# Design review: a nanobody against a MarR-family regulator

The target was a MarR-family DNA-binding transcriptional regulator from Alicyclobacillaceae, or possibly one domain of it. The nanobody's site was mostly helical, with a short stretch of strand and adjoining loops.

Target sequence: MMHSAISEEQVRTFEEVLTKLSRVLQAHSPIKRFGLTPTQAYLLRHLYQEGKTKASDLARVADLSPGAVTQVCDELVKMQMVERKRSQEDRRVVFHEITNKGFEILSGLQQERCNIARQLLTELGSEDAEQFIRLMGRVVEFMEMQPIERKTRQTTDISS

Starting nanobody: QVQLVESGGGLVQAGGSLRLSCAASESISSFSVMGWFRQAPGPEREFVATILLKRGKAYYRNSVKGRFTISRDNAKNTVYLQMNNMKPEDTAVYYCAASRSKSAVFEFDFEYWGQGTQVTVSS

Predicted starting complex, target first:
Amino acid sequence: MMHSAISEEQVRTFEEVLTKLSRVLQAHSPIKRFGLTPTQAYLLRHLYQEGKTKASDLARVADLSPGAVTQVCDELVKMQMVERKRSQEDRRVVFHEITNKGFEILSGLQQERCNIARQLLTELGSEDAEQFIRLMGRVVEFMEMQPIERKTRQTTDISS
Amino acid sequence: QVQLVESGGGLVQAGGSLRLSCAASESISSFSVMGWFRQAPGPEREFVATILLKRGKAYYRNSVKGRFTISRDNAKNTVYLQMNNMKPEDTAVYYCAASRSKSAVFEFDFEYWGQGTQVTVSS
């Protein structure tokens, strides 16, 4: 038959819960405990997955200005989590690469994220956790298919 | 069914060397990351080394960096762990692990595991 109509109360409750969830997850994020900003953690993960990368490409994938990416990379280099390597083919080109220390921090961060997820899912119990993950997956798939109006960081940070 | 089989474990004197092998039942090029983990007496399994198979980039636990080397031989579908200058604290069961995910960075990210090989370092 037809899908049931979504009530206005359901819409309001969903928006309220989503807002609270975003704030609670951000407040419990281990990123700050590891001495990182979210942008720094994102760049470390990109460098791990894709390998050495030049600053212009990092700016593009992170949607940052050239000046902003330079500042973020300067901090990561100062923290010894990223190193700069000049291209042998074009000495004007500088690549950024994650260090072993950066990898260890990234690995520790992922472990803490999984520990937090384990705690949350354990509170739900196996059956509810399975359904929650499945429903979240459907929502993510739907949202990834939707056109995005390009604005700096508005679509990924509802609470700030 | 993916099978990983470790070999090369045993008893070694402190300061000595061992080479572990992990033979895969399929081409290791089908994985994104392979690595070695170890479990000493106690509850925790700890990261030792990983290799990103496409690029050949390796990462190490800080306490083994400079002493251990992970490598691969695609023709033999095998990953190796060369362990030099071994210390009593290296005593553990060593496990080979593999993942098809480029995001794999720690134990929970790996879906395929070997049965383990004992390494004992006597002082």

All structures and effects on binding were computed predictions, and none was measured. Residues are numbered sequentially along each chain, without an antibody numbering scheme.

In the starting model, CDR2 met target Y48 to G51 and the strand residues E97 and I98. CDR3 reached from target Y48 to the helix running through F103 to C114. Each round altered the parent sequence, meaning the best design up to that point.

## 1. L52G/R55Y

With L52G/R55Y in CDR2, the nanobody was a far poorer predicted binder. In the parent sequence, L52 rested against target Y48, while R55 hydrogen-bonded to the backbone of target Y48 and Q49 and lay against G51. The variant could not be placed reliably. Losing the leucine side chain, the arginine's hydrogen bonds or both may have been responsible, and neither substitution was kept.

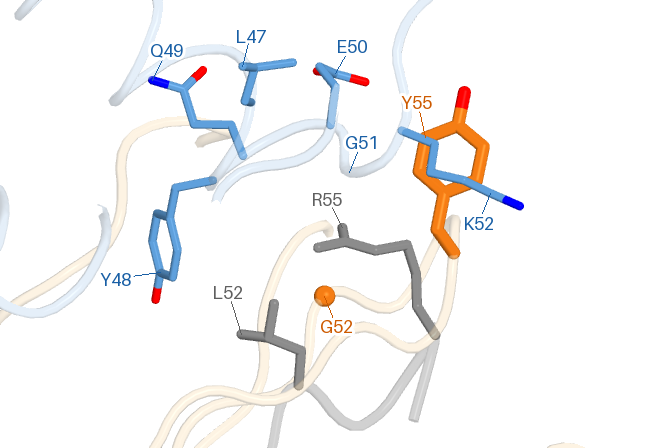
L52G/R55Y beside target Y48, Q49 and G51, with old side chains in gray, new ones in orange and target residues in blue. In every panel, a dashed line is a polar contact in that particular model; the text goes by what most predictions agree on, which may be fewer bonds.

## 2. S103H/F106Y

The CDR3 pair S103H/F106Y left predicted binding essentially unchanged. Histidine preserved serine's hydrogen bond to target Q49 and added packing there, while tyrosine covered target Q110, Q111 and C114 as phenylalanine had. Binder D109 gained a hydrogen bond to target Q110, but the extra contacts brought no clear benefit, and the parent sequence stayed.

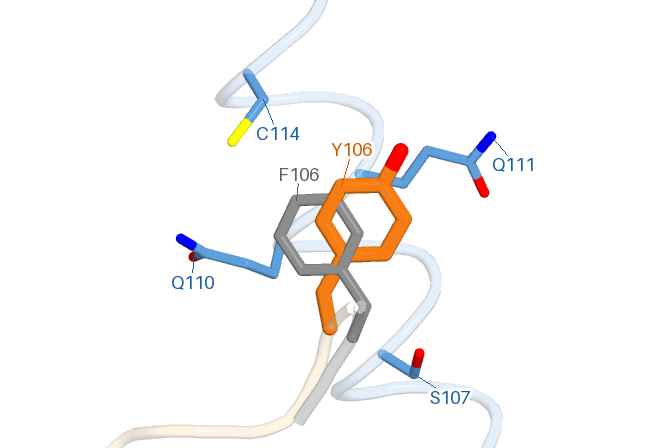
F106Y with target S107, Q110, Q111 and C114.

## 3. R55T

R55T alone made the modelled interaction much weaker and was dropped. No dependable binding pose emerged. Threonine was probably too short to reproduce arginine's hydrogen bonds to the backbone of target Y48 and Q49, and the nearby binder L52 side chain could offer none in their place.

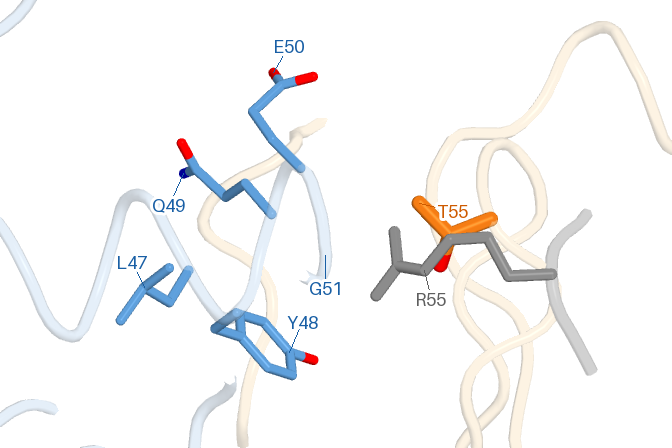
R55T next to target L47 through G51.

## 4. V105T

V105T in CDR3 outperformed the parent sequence in silico and was carried forward. Valine had contacted target Y48, F103, S107 and Q110, with a backbone hydrogen bond to S107. Threonine kept the packing against target Y48, F103 and S107 but lost the rest, so the contacts did not explain the gain. A similarly shaped side chain bearing a hydroxyl may have suited this partly polar surface.

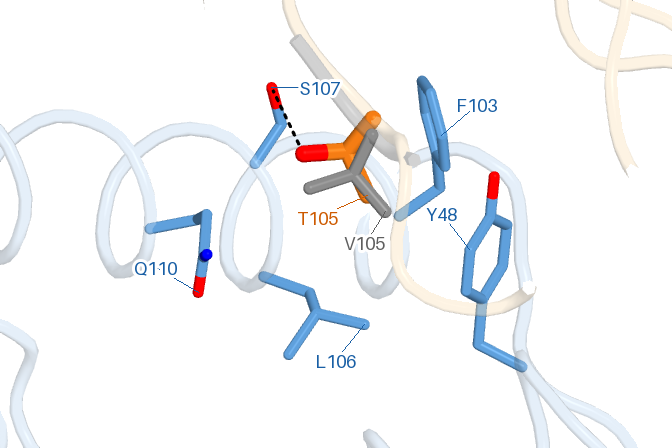
V105T among target Y48, F103, L106, S107 and Q110.

## 5. V33A/F106Y

V33A/F106Y improved predicted binding, and both substitutions joined the parent sequence. In CDR1, alanine gave up valine's marginal contact with target Y48, while Y106 retained the ring contacts with target Q110, Q111 and C114. Binder T50 now met target F103, and binder T105 gained packing against target L106 and a backbone hydrogen bond to S107.

A smaller residue 33 may have let its neighbours settle closer. F106Y had been part of a neutral pair in round 2, but neither substitution was tested alone.

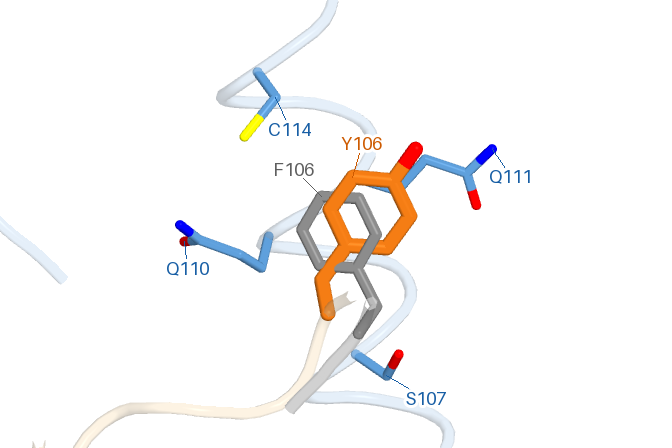
F106Y alongside target Q110, Q111 and C114.

## 6. R55K/Y106M

The R55K/Y106M variant was predicted to bind far worse and was discarded. Lysine kept the positive charge but only grazed target E50, losing the hydrogen bonds to the target's Y48 and Q49 backbone. Methionine contacted target S107 and Q111, giving up Q110 and C114. Binder T105 and F108 also lost contacts. With both ends of the interface disturbed, the cost could not be assigned to either substitution.

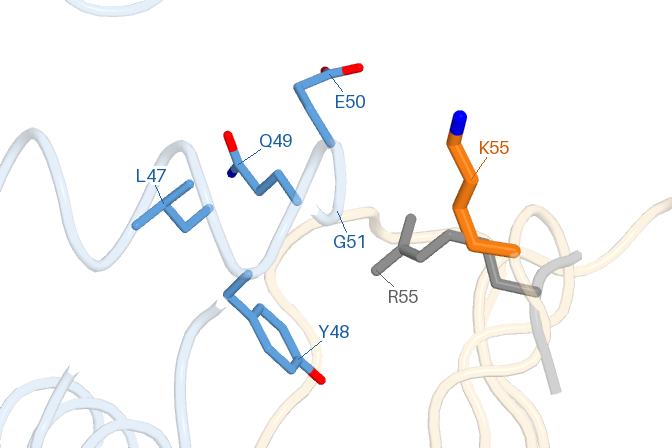
R55K near target Y48, Q49, E50 and G51.

## 7. Y59A/S103D

Y59A/S103D greatly reduced predicted binding and was not retained. Binder Y59 had spanned target Y48, I98, T99 and F103, and binder S103 had hydrogen-bonded to target Q49. The variant's placement was too uncertain to interpret. Stripping the ring from a largely hydrophobic patch was a plausible cause, although an aspartate near target E50 could also have contributed.

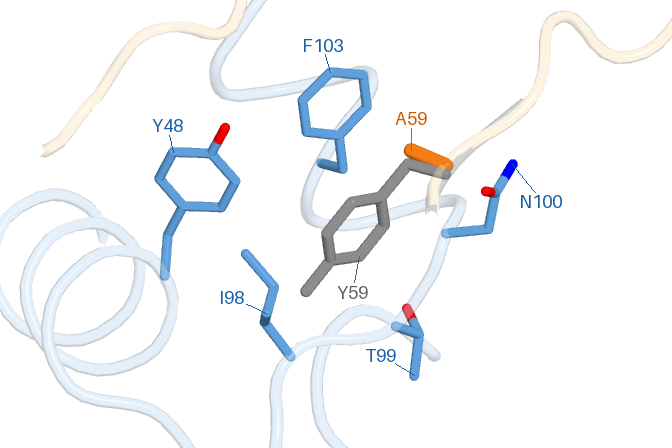
Y59A laid onto the earlier design's pose, with target Y48, I98, T99 and F103.

## 8. L52N/R55T

Combining L52N and R55T gave a better predicted binder, which became the parent sequence. Asparagine replaced leucine's packing against target Y48 with a hydrogen bond to that residue's backbone. T55 kept only the contact with target G51. Binder K54 took over the salt bridge to target E50 from K102, and binder T50 drew back from target F103.

R55T had been very costly in round 3. N52 probably compensated by supplying a backbone hydrogen bond from a different position, though the substitutions adopted in between might also have mattered.

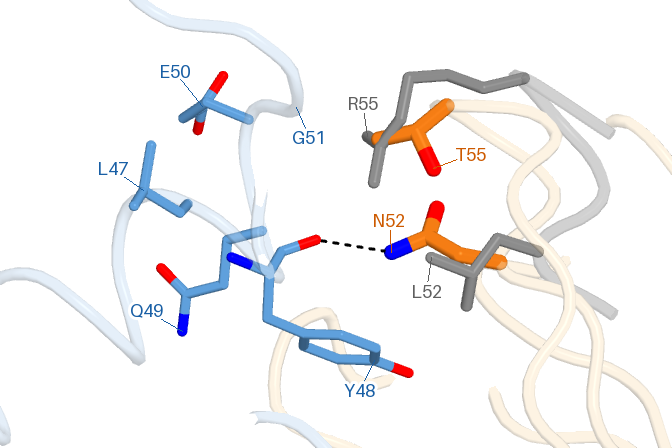
L52N/R55T beside target Y48, Q49, E50 and G51.

## 9. K102R

After K102R in CDR3, the modelled interaction was about as strong as before. Arginine still lay against target Q49 and added a hydrogen bond to its backbone and a salt bridge to target E50. Binder K54 lost its own bridge to E50, suggesting an exchange of partners with little net gain. Lysine was retained.

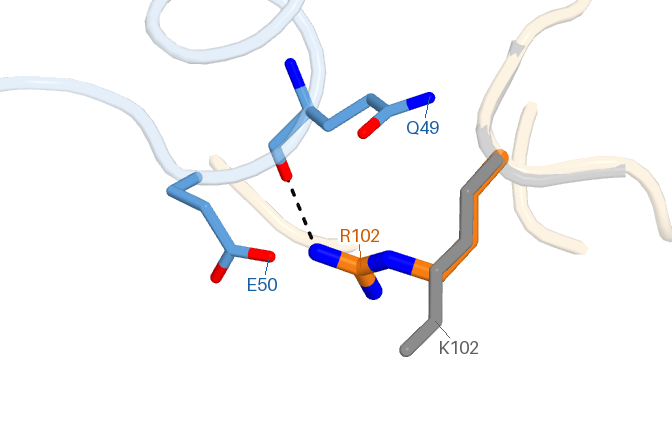
K102R with target Q49 and E50.

## 10. Y59L

Y59L underperformed by a wide margin in silico, so tyrosine stayed. Leucine still touched target Y48 and F103 but met N100 in place of I98, and binder N62 lost its hydrogen bond to target E104. New salt bridges to target E50 and E97 did not compensate. The patch appeared to need the reach and flat face of a ring, beyond hydrophobicity alone.

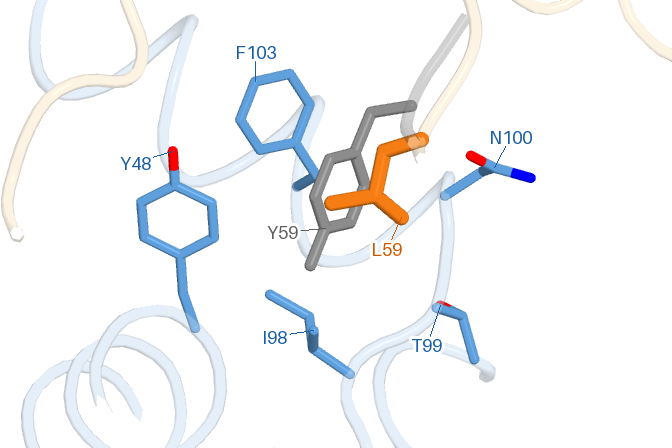
Y59L among target Y48, I98, N100 and F103.

## 11. N52M

Predicted binding fell sharply with N52M, which was rejected. Methionine leaned against target Y48, but its side chain could not donate asparagine's hydrogen bond to the backbone. Binder T105 also lost its contact with target L106 and its bond to S107. As in round 3, a nonpolar residue 52 paired with T55 seemed to leave this stretch of target backbone without a partner.

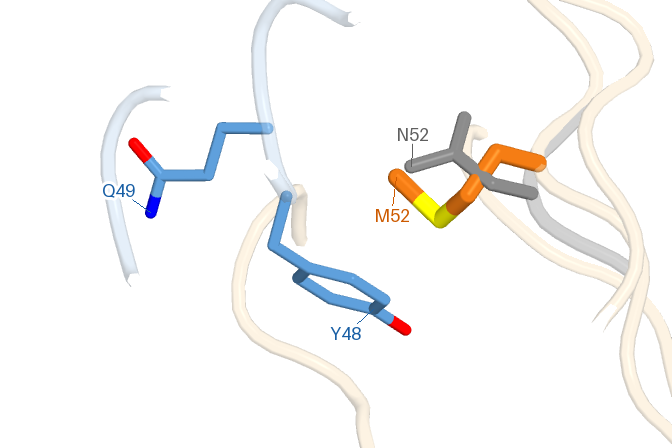
N52M next to target Y48 and Q49.

## 12. A104T

A104T in CDR3 produced a much poorer predicted binder and was set aside. Alanine's backbone had hydrogen-bonded to target Y48, whereas threonine merely brushed target Q49. Binder S103 lost its bond to target Q49, and binder T105 lost packing against target Y48 and L106. The larger, branched side chain probably displaced this closely fitted part of the loop.

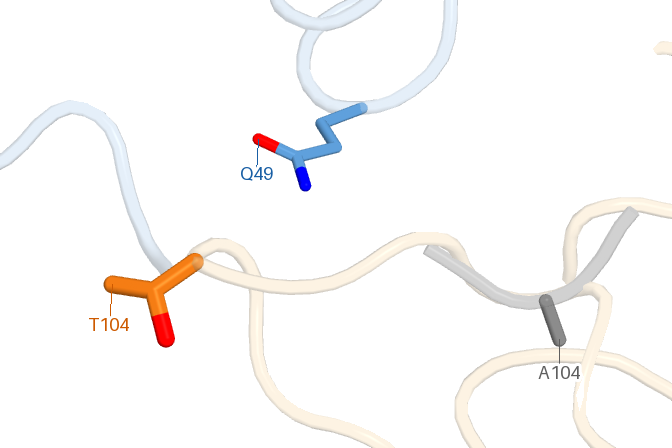
A104T near target Q49, with the old binder laid onto the new pose.

## 13. A33W/T50E

The modelled interaction became far weaker with A33W/T50E, and the parent sequence stood. Binder A33 and T50 had made only glancing contact with target Y48 and F103, respectively, and the variant had no trustworthy pose. Tryptophan may have crowded the interface, or glutamate may have buried a charge beside an aromatic ring. This round could not separate the two.

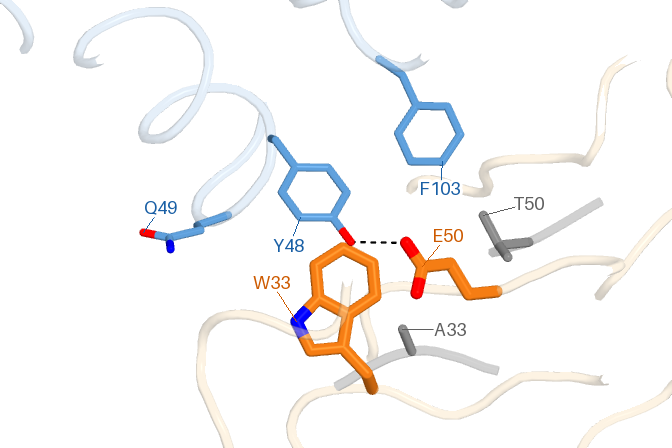
A33W/T50E with target Y48, Q49 and F103.

## 14. Y59F

Y59F was predicted to bind about as well as the parent sequence and was not adopted. Phenylalanine made the same contacts with target Y48, I98 and F103. Set against the leucine result, this suggested that the aromatic ring did the work and that the hydroxyl was dispensable.

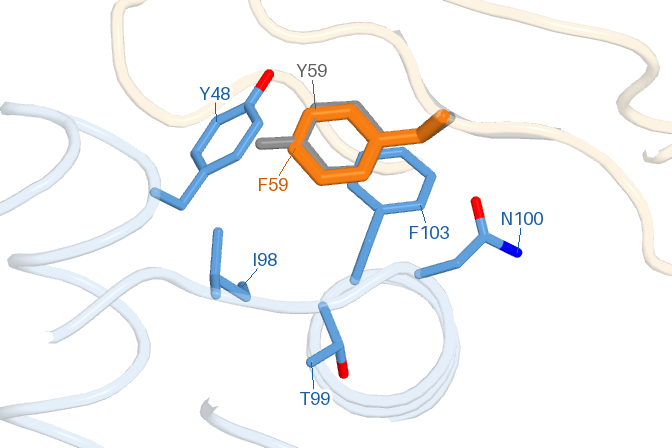
Y59F among target Y48, I98 and F103.

## 15. T55G/Y106D

T55G/Y106D underperformed heavily in silico and was dropped. Glycine lost threonine's contact with target G51, and the salt bridge from binder K54 to target E50 disappeared. Aspartate stayed against target Q110 and Q111 and hydrogen-bonded to Q111, but no longer reached C114. A looser CDR2 turn, the loss of the ring along the helix, or both could have accounted for the result.

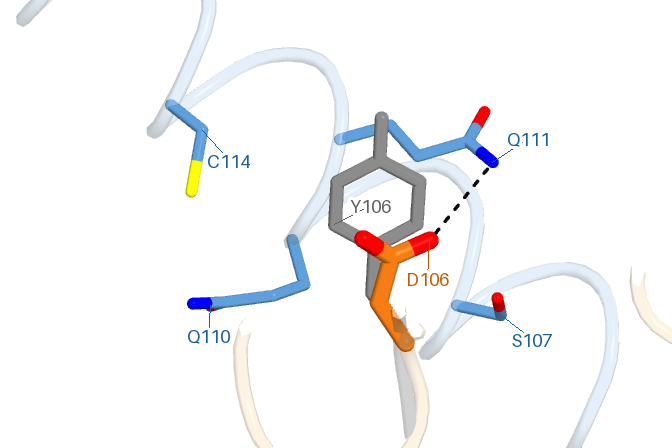
Y106D with target S107, Q110, Q111 and C114.

## 16. A33L

With A33L, the nanobody was predicted to bind much worse, and alanine remained. Leucine, like alanine, hardly contacted target Y48, so the damage appeared indirect. Binder T105 lost its packing against target L106 and its bond to S107, while binder F108 left target C114. The same T105 contacts had appeared in round 5, supporting the inference that a small residue 33 gave CDR3 room to seat.

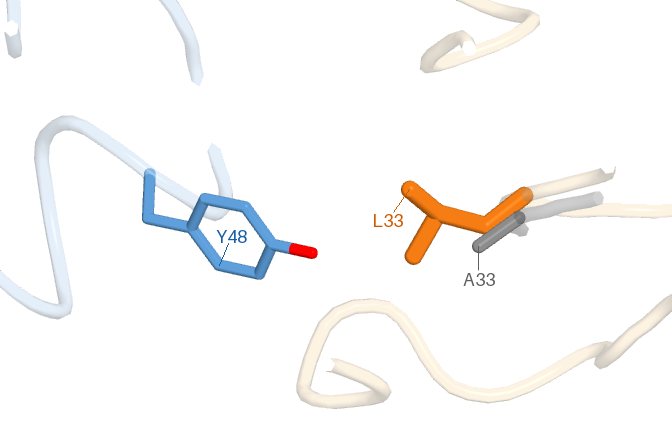
A33L beside target Y48.

## 17. A58T/K102R

A58T/K102R made no appreciable difference to predicted binding and was not kept. Binder residue 58 remained at the fringe of target N100. As in round 9, R102 bonded to the backbone of target Q49 and paired with E50 while binder K54 lost that salt bridge, again apparently an even trade.

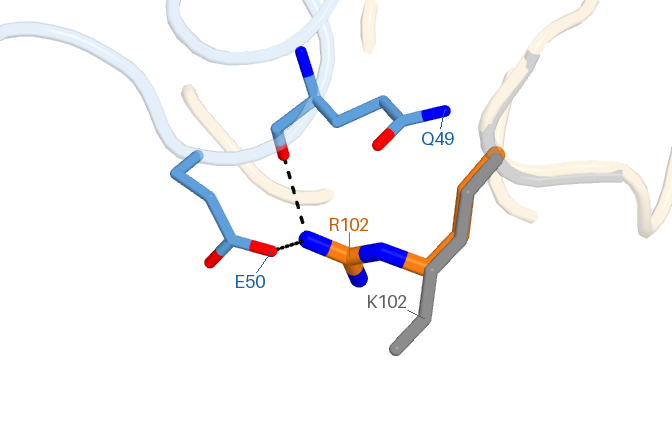
K102R beside target Q49 and E50.

## 18. T55L/D109Q

T55L/D109Q reduced predicted binding and was not carried forward. Leucine contacted target E50 as well as G51, but glutamine lost aspartate's hydrogen bond and most of its contact with target Q110. Binder F108 also parted from target C114. Losses along the helix may have outweighed new polar contacts from binder K57 and K102, although neither substitution was isolated.

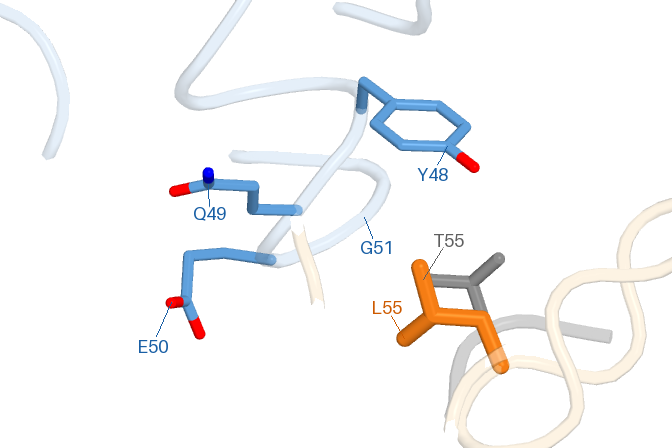
T55L near target Y48, Q49, E50 and G51.

## The resulting design

The best design came from round 8 and carried V33A/L52N/R55T/V105T/F106Y. It was predicted to bind far better than the starting nanobody, and its interface was modelled with confidence.

Final sequence: QVQLVESGGGLVQAGGSLRLSCAASESISSFSAMGWFRQAPGPEREFVATINLKTGKAYYRNSVKGRFTISRDNAKNTVYLQMNNMKPEDTAVYYCAASRSKSATYEFDFEYWGQGTQVTVSS

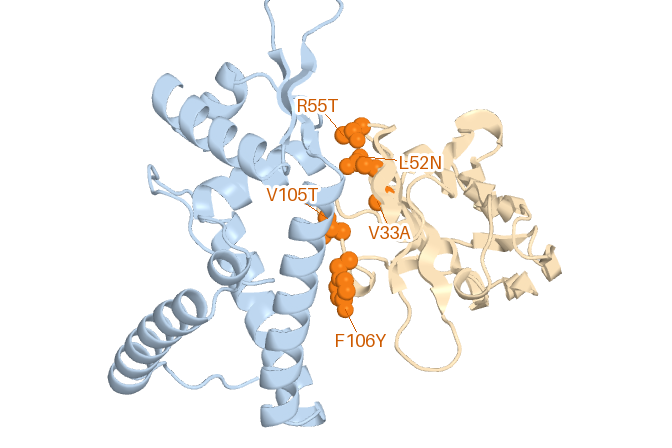
The whole final complex, with the target in pale blue, the binder in pale orange and side chains that differ from the start as orange spheres.

## What this target wants from a binder

The predictions favored an interface centred on target Y48 and F103. Binder position 59 needed an aromatic ring, either tyrosine or phenylalanine, to span those residues and target I98. Threonine was preferred to valine at binder 105, and alanine at binder 33 and 104 appeared to let CDR3 sit close.

The backbone of target Y48 seemed to need a hydrogen-bond donor from CDR2, supplied either by R55 or, in the best design, by N52 alongside T55. At target Q110, Q111 and C114, the favored designs had an aromatic residue at binder 106, supported by F108 and D109, though positions 106 and 109 were only changed in paired substitutions and 108 was never varied.

The predictions argued against bulk at binder 33 or 104, a non-aromatic residue at 59, and a nonpolar residue at 52 once R55 was gone. Additional salt bridges to target E50 or E97 appeared in several poorer predicted binders and did not make up for a disturbed fit elsewhere.